# Pairing with the exposed strands of a PRC-barrel domain

An exposed β-strand offers backbone hydrogen bonds that almost any other strand could satisfy, so a selective partner must also accommodate the side chains around it. On the PRC-barrel domain-containing protein from Catenulispora, those side chains were a mixture of aliphatic, aromatic and charged groups. The partner studied here was an 81-residue minibinder.

Target sequence: MSTSTHIEITVGAAVRGDEGFVGEVEQIVLDPSGQFAKRISIRPRHEGGTARLIPAALLKAGPDGGMRLPRTLAGFEEFPPADGRDR

Starting binder sequence: PERVLDKNSNGGGLAPDPEDPNIIYFVSSSPEMLKRVRRVFEKNKDKFYALLEKLKKEGKSKEEIGRRLLELFNRLMAEAQ

A model of the two together, with the target as the first chain:
């Protein structure tokens, strides 16, 4: 039995928020030494959605091997865009 | 420059939370890599937790703890092929 002290983040993992599916993990950004996961880029599925950079500490384990972001979709859209633009 | 894992990468590892070294992330570019990370960690988890506890008691910085855990992980990955 694994301890509950680790969190699995895999590129392609589904991310769910307070209102259901938000997007999927697109990139895992580590610090320059490669020692720490700092930010996670999450790409929404819908056209016109912008990938957002989320601090790794805000993501929790979700059901079925996915991740949970305890935010609404509007809250997700307030995070910085992965390409440095905000709509 | 920051290290980025994406769908075109072939990488994975252990990455402690920068604020709480008791939280360890398994990061992976693919489900296949995740299985390898899990296997190494589960086979050796007592070593990882023992090292973490030791370094916390010694008052080591988060950076040093992260470096030491990553070094151990990389060694064990190499031994497992």
């Amino acid at each position: 039995m694994s301890t509950s002290t680790h969190i699995e983040i895999t590129v392609g993992a589904a991310v769910r928020g307070d209102e259901g599916f938000v997007g999927e993990v697109e990139q895992i950004v580590l610090d320059p030494s490669g020692q720490f996961a700092k930010r996670i880029s999450i790409r929404p599925r819908h056209e016109g959605g912008t990938a957002r950079l989320i601090p790794a500490a805000l993501l929790k384990a979700g059901p079925d091997g996915g991740m949970r972001l305890p935010r609404t979709l509007a809250g997700f859209e307030e995070f910085p865009p992965a390409d440095g633009r905000d709509r | 420059p920051e290290r980025v894992l994406d769908k075109n990468s072939n990488g994975g590892g252990l990455a402690p939370d920068p604020e709480d070294p008791n939280i360890i992330y398994f990061v992976s570019s693919s489900p296949e890599m995740l299985k390898r990370v899990r296997r190494v960690f589960e086979k050796n988890k007592d070593k990882f937790y023992a090292l973490l506890e030791k370094l916390k008691k010694e008052g080591k910085s988060k950076e040093e703890i992260g470096r030491r855990l990553l070094e151990l992980f990389n060694r064990l990955m190499a031994e497992a092929q």

All structures and outcomes were computed rather than measured, so every effect on binding is a prediction.

At the outset, the binder's first strand paired with target Ile28 and Leu30, its second lay against target Phe36, and its third ran along the target from Thr5 to Val11. Each step mutated the working design, meaning the best variant up to that point, and was compared with it.

## The first helix and the first two strands

In the first step, the R38Y variant's affinity for the target was estimated to be far lower than that of the starting design. Arg38, on the binder's first helix, had formed a salt bridge with target Glu8. Tyrosine hydrogen-bonded to and lay against target His6 and Glu8, while binder Leu34 lost its contact with Glu8. These neutral interactions apparently could not replace the charge pair, and Arg38 was kept.

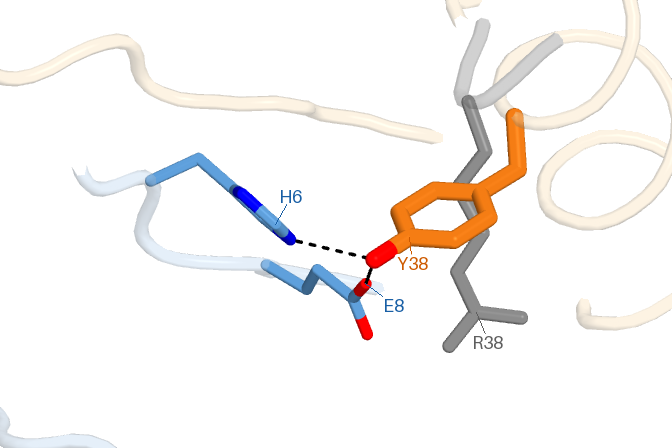
R38Y beside target His6 and Glu8, with the old side chain in gray, the new one in orange and target residues in blue. Only one of the repeated predictions is pictured each time, with dashes for its possible hydrogen bonds; some don't hold up in repeat predictions, and the text doesn't count them.

When R3M+P31Y was introduced, predicted binding improved. Met3, in the binder's first strand, kept the backbone hydrogen bonding and packing that arginine had with target Leu30. Tyr31, in the first helix, only grazed target Thr10, as proline had. The contacts did not explain the gain, and neither mutation could be credited alone. Both entered the working design.

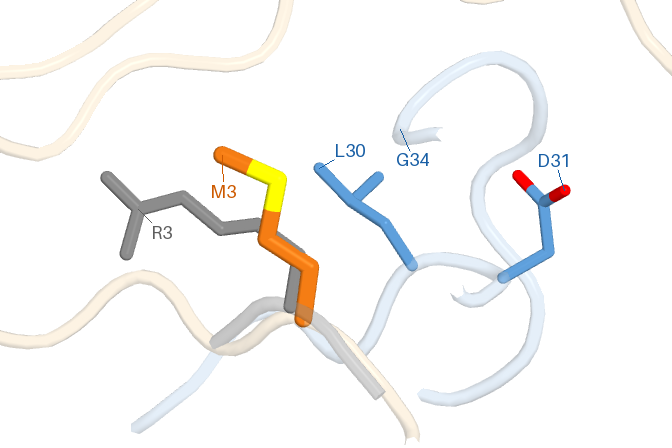
R3M with target Leu30, Asp31 and Gly34.

P16I improved computed binding and was carried forward. Pro16, in the binder's second strand, had been only lightly in touch with target Gln35 and Phe36. Isoleucine packed against Phe36 and made backbone hydrogen bonds with target Gln35 and Ala37. Proline lacks an amide hydrogen, so replacing it probably allowed this strand to pair more fully. Among other changes, binder Glu2 gained a salt bridge to target Lys38, while binder Leu5 and Phe26 lost their packing against target Ile28 and Glu8, respectively.

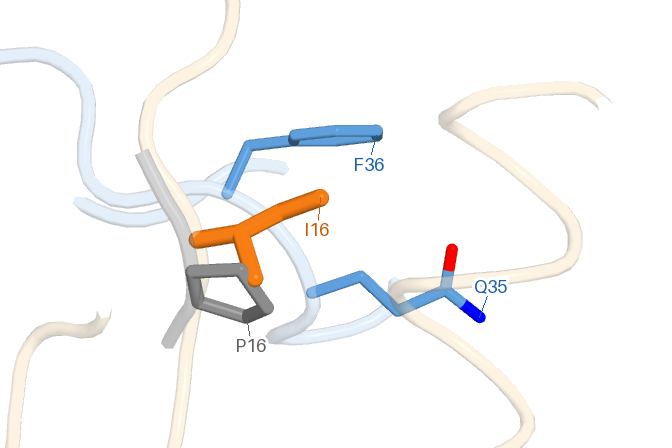
P16I with target Gln35 and Phe36.

The A15R+Y49T variant's affinity was estimated to be lower than that of the working design, and the pair was dropped. Ala15, in the second strand, had nestled against target Gln35, Phe36 and Ala37. Arginine gave up Ala37 but reached target Leu30 and hydrogen-bonded to the backbone of Gly34. On the first helix, threonine lost the contact that Tyr49 had made with target Ser4. Either bulk in a small space or the missing aromatic ring could have been responsible.

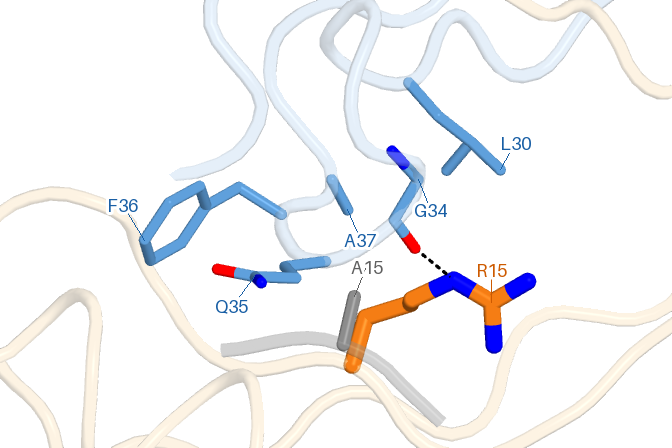
A15R among target Leu30, Gly34, Gln35, Phe36 and Ala37.

## The loop after the first strand, and the third strand

With D6L in the working design, modelled binding declined sharply, so Asp6 stayed. Aspartate and leucine at this loop position both merely brushed target Val11, Glu26 and Gln27, leaving the loss unexplained by contacts. Leucine may have been poorly suited to the loop's conformation or its polar surroundings.

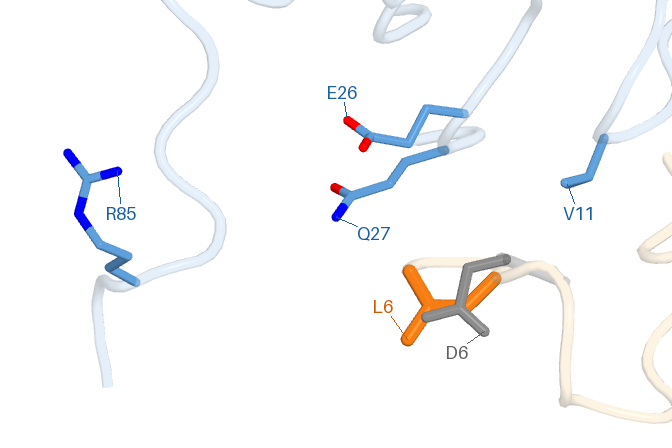
D6L with target Val11, Glu26, Gln27 and Arg85.

F26L strengthened predicted binding and joined the working design. In the binder's third strand, leucine preserved phenylalanine's backbone hydrogen bonds to target Ile7 and Ile9 and its packing against His6, and added contact with Glu8. Elsewhere, binder Leu5 settled against target Ile28 and Leu30. The smaller hydrophobic side chain plausibly let the paired strands fit together more closely.

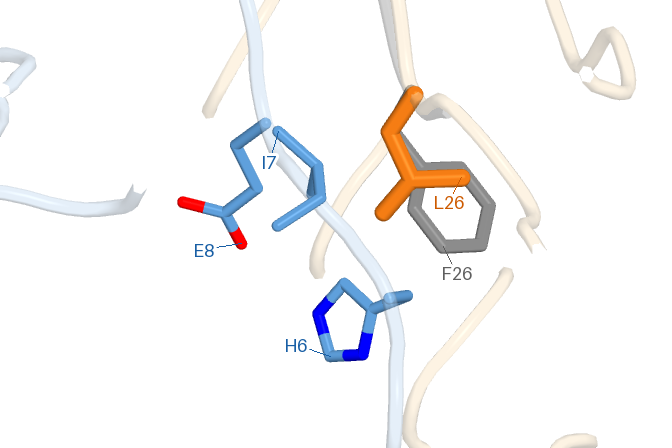
F26L alongside target His6, Ile7 and Glu8.

## The rim of the interface

The K45F variant's affinity was estimated to be close to that of the working design. Lys45, on the first helix, had no lasting contact with the target, and phenylalanine only skimmed target Ser2 and Thr3. Binder Glu42 also came near the like charge of target Glu8. The ring seemed to find little surface to bury, and it was not adopted.

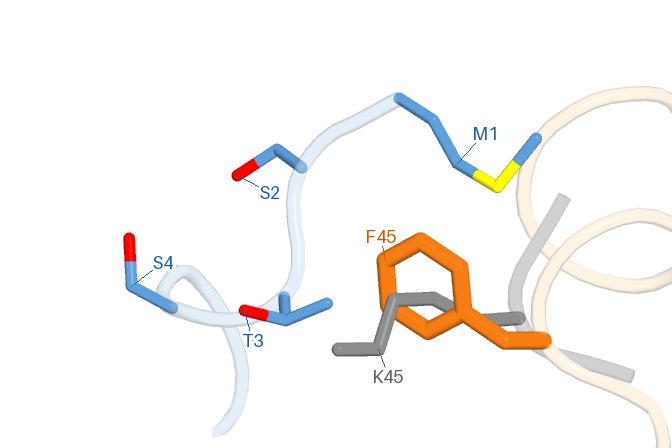
K45F near target Met1, Ser2, Thr3 and Ser4.

When D6H was introduced, computed binding held steady, and Asp6 was retained. Histidine made the same glancing contacts as aspartate with target Val11, Glu26 and Gln27. Taken with the leucine result, this suggested that the loop did not require a negative charge, although it might prefer a polar residue.

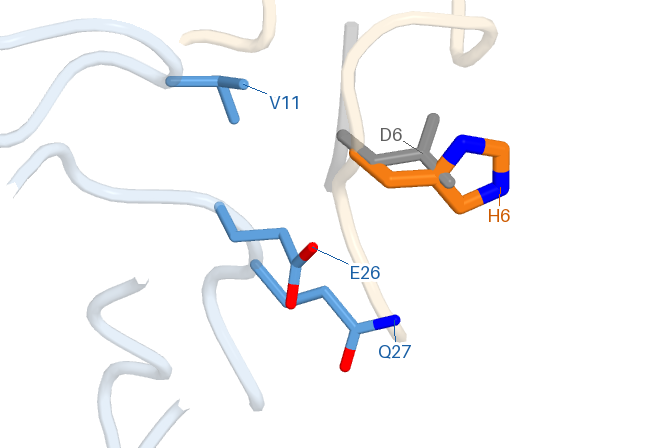
D6H with target Val11, Glu26 and Gln27.

R67H had no appreciable effect on predicted binding and was set aside. On the binder's second helix, histidine formed a hydrogen bond to target Gln35, which arginine had scarcely reached. A hydrogen bond at an exposed edge largely replaces bonds to water, which may be why it brought no net benefit.

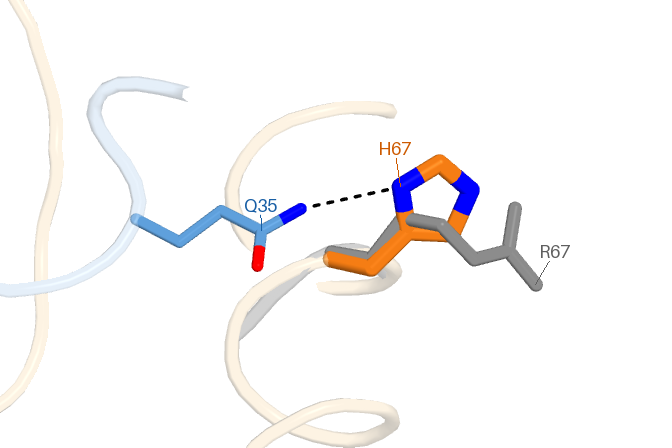
R67H beside target Gln35.

The estimated affinity of the E42M variant was about that of the working design. Glutamate and methionine on the first helix both had only marginal contact with target His6. Removing the charge thus created no new packing, and Glu42 remained.

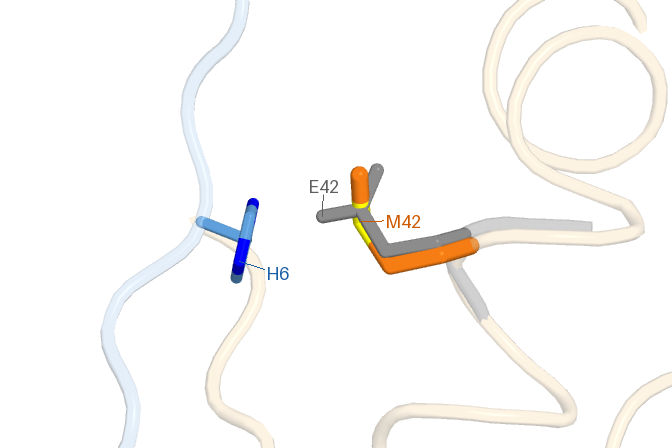
E42M near target His6.

## The paired strands and their flanking residues

When D6T+L26H was introduced, predicted binding fell steeply, and neither mutation was kept. Binder Thr6 stayed as peripheral as aspartate had been. His26 retained leucine's backbone pairing and contact with target Glu8, but exchanged packing against target His6 for a hydrogen bond. Placing a polar ring there may have cost more in lost hydration than the bond repaid. Position 6 had already been sensitive without any change in contacts, however, so threonine could also have contributed.

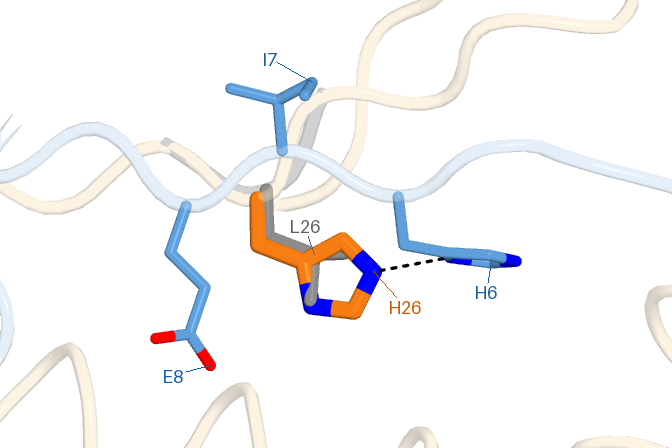
L26H alongside target His6, Ile7 and Glu8.

E2L+F41H greatly weakened modelled binding and was discarded. Glu2, just before the binder's first strand, had rested on target Val29 and formed a salt bridge with Lys38, whereas leucine did neither. On the first helix, histidine lost most of the contact that Phe41 had made with target His6. The binder shifted on the target, and new interactions, including a salt bridge from binder Asp17 to Lys38, evidently did not compensate. The effects of the two mutations could not be separated.

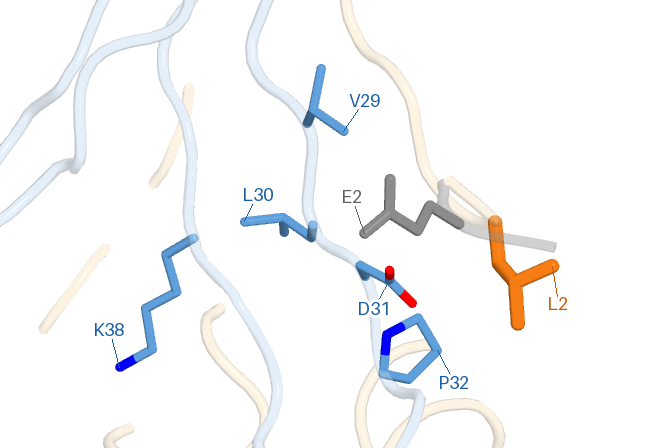
E2L with target Val29, Leu30, Asp31, Pro32 and Lys38.

The E2Q+Y25Q variant's affinity was estimated to be far below that of the working design, which stayed unchanged. Binder Gln2 still lay against target Val29 but lacked the charge to form a salt bridge with Lys38. In the third strand, Tyr25 had spanned target Ile7, Ile9, Ala37 and Ala56 and hydrogen-bonded to the backbone of Ala57. Glutamine lost Ala56 and Ala57 and bonded instead to the backbone of Ala37, which no longer paired with binder Ile16. The missing charge, the shorter reach or both could have caused the drop.

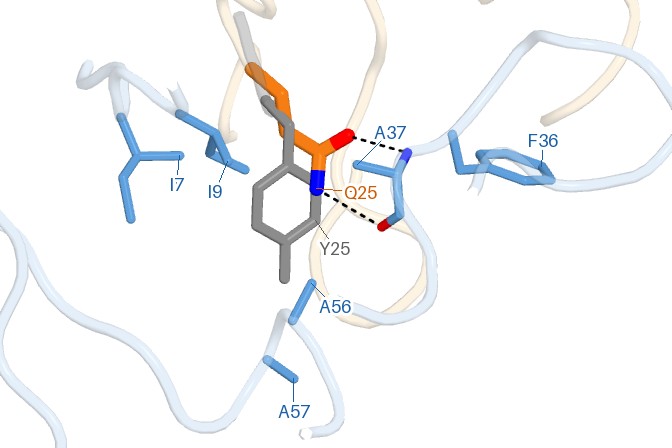
Y25Q among target Ile7, Ile9, Phe36, Ala37, Ala56 and Ala57.

## The second helix and the outer contacts

On introduction of G66N, computed binding declined greatly, and glycine was kept. Gly66, on the binder's second helix, had made only faint contact with target Gln35. Asparagine hydrogen-bonded to that residue's backbone and pressed against both Gln35 and Phe36. Meanwhile, binder Glu2 lost its salt bridge, and binder Leu5 and Ala15 lost their packing against target Leu30 and Gln35, respectively. The added side chain probably acted as a wedge that loosened other contacts.

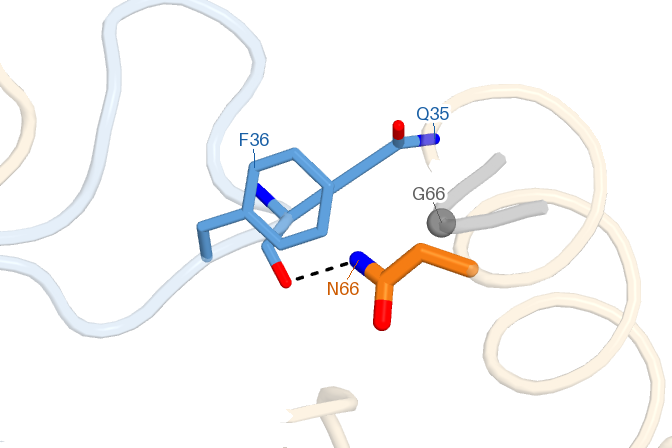
G66N beside target Gln35 and Phe36.

S29Q+D46A left predicted binding essentially unchanged and was not carried forward. In the loop after the third strand, glutamine grazed target Val11 just as serine had. Position 46, on the first helix, made no persistent target contact as either aspartate or alanine. Both positions appeared to lie outside the main interface.

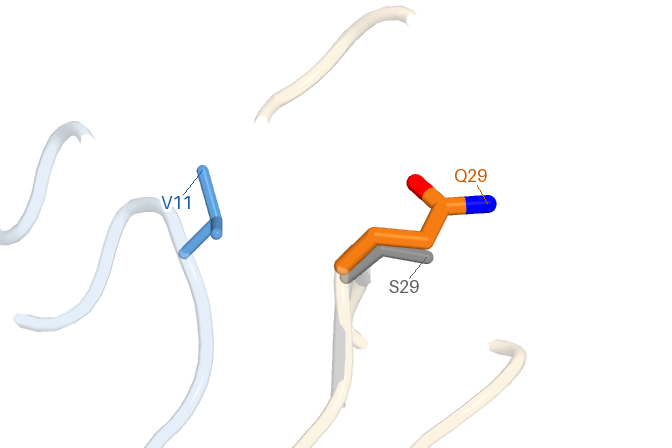
S29Q near target Val11.

The E63I variant's affinity was estimated to be similar to that of the working design, and Glu63 stayed. Both side chains at this second-helix position lay against target Phe36. Glutamate's methylene groups may already have supplied the nonpolar contact that isoleucine offered.

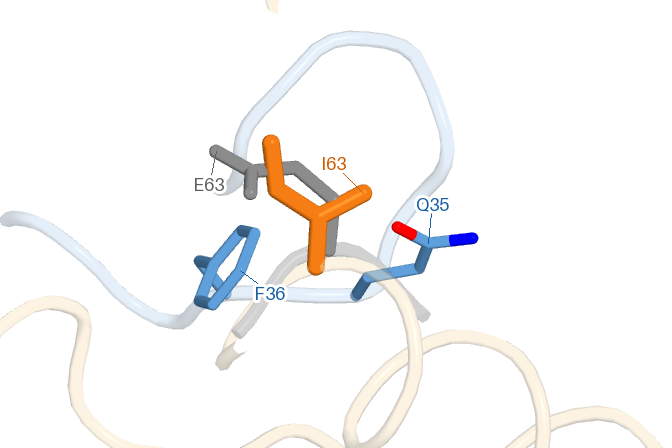
E63I with target Gln35 and Phe36.

## The interface as a whole

The best design carried R3M+P16I+F26L+P31Y. It was predicted to bind far better than the starting design, and its interface was modelled with confidence.

Final binder sequence: PEMVLDKNSNGGGLAIDPEDPNIIYLVSSSYEMLKRVRRVFEKNKDKFYALLEKLKKEGKSKEEIGRRLLELFNRLMAEAQ

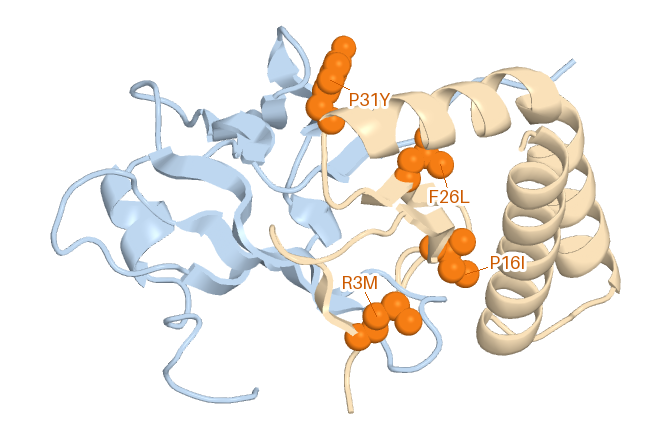
The whole final complex, with the target in pale blue, the binder in pale orange and side chains that differ from the start as orange spheres.

The predictions favored a binder that paired backbones along three stretches of the target. Binder Met3 and Leu5 bonded to target Leu30 and Ile28, binder Ile16 to target Gln35 and Ala37, and binder Ile24, Leu26 and Ser28 to target Ile7, Ile9 and Val11. The clearest preferences were for a nonpolar residue with a free backbone amide at position 16, leucine over phenylalanine at 26, arginine at 38 opposite target Glu8, and glycine at 66 beside target Gln35.

Evidence from paired mutations was less specific. It supported an acidic residue at binder position 2 facing target Lys38, a small residue at 15, tyrosine at 25, and aromatic rings at 41 and 49. Met3 and Tyr31 were supported only as a pair.

The predictions argued against removing the salt bridges, crowding the target loop around Gln35 and Phe36, or placing leucine at binder position 6. Most other rim substitutions made little difference, and a new side-chain hydrogen bond was no assurance of better predicted binding, especially where existing packing or charge pairing was lost.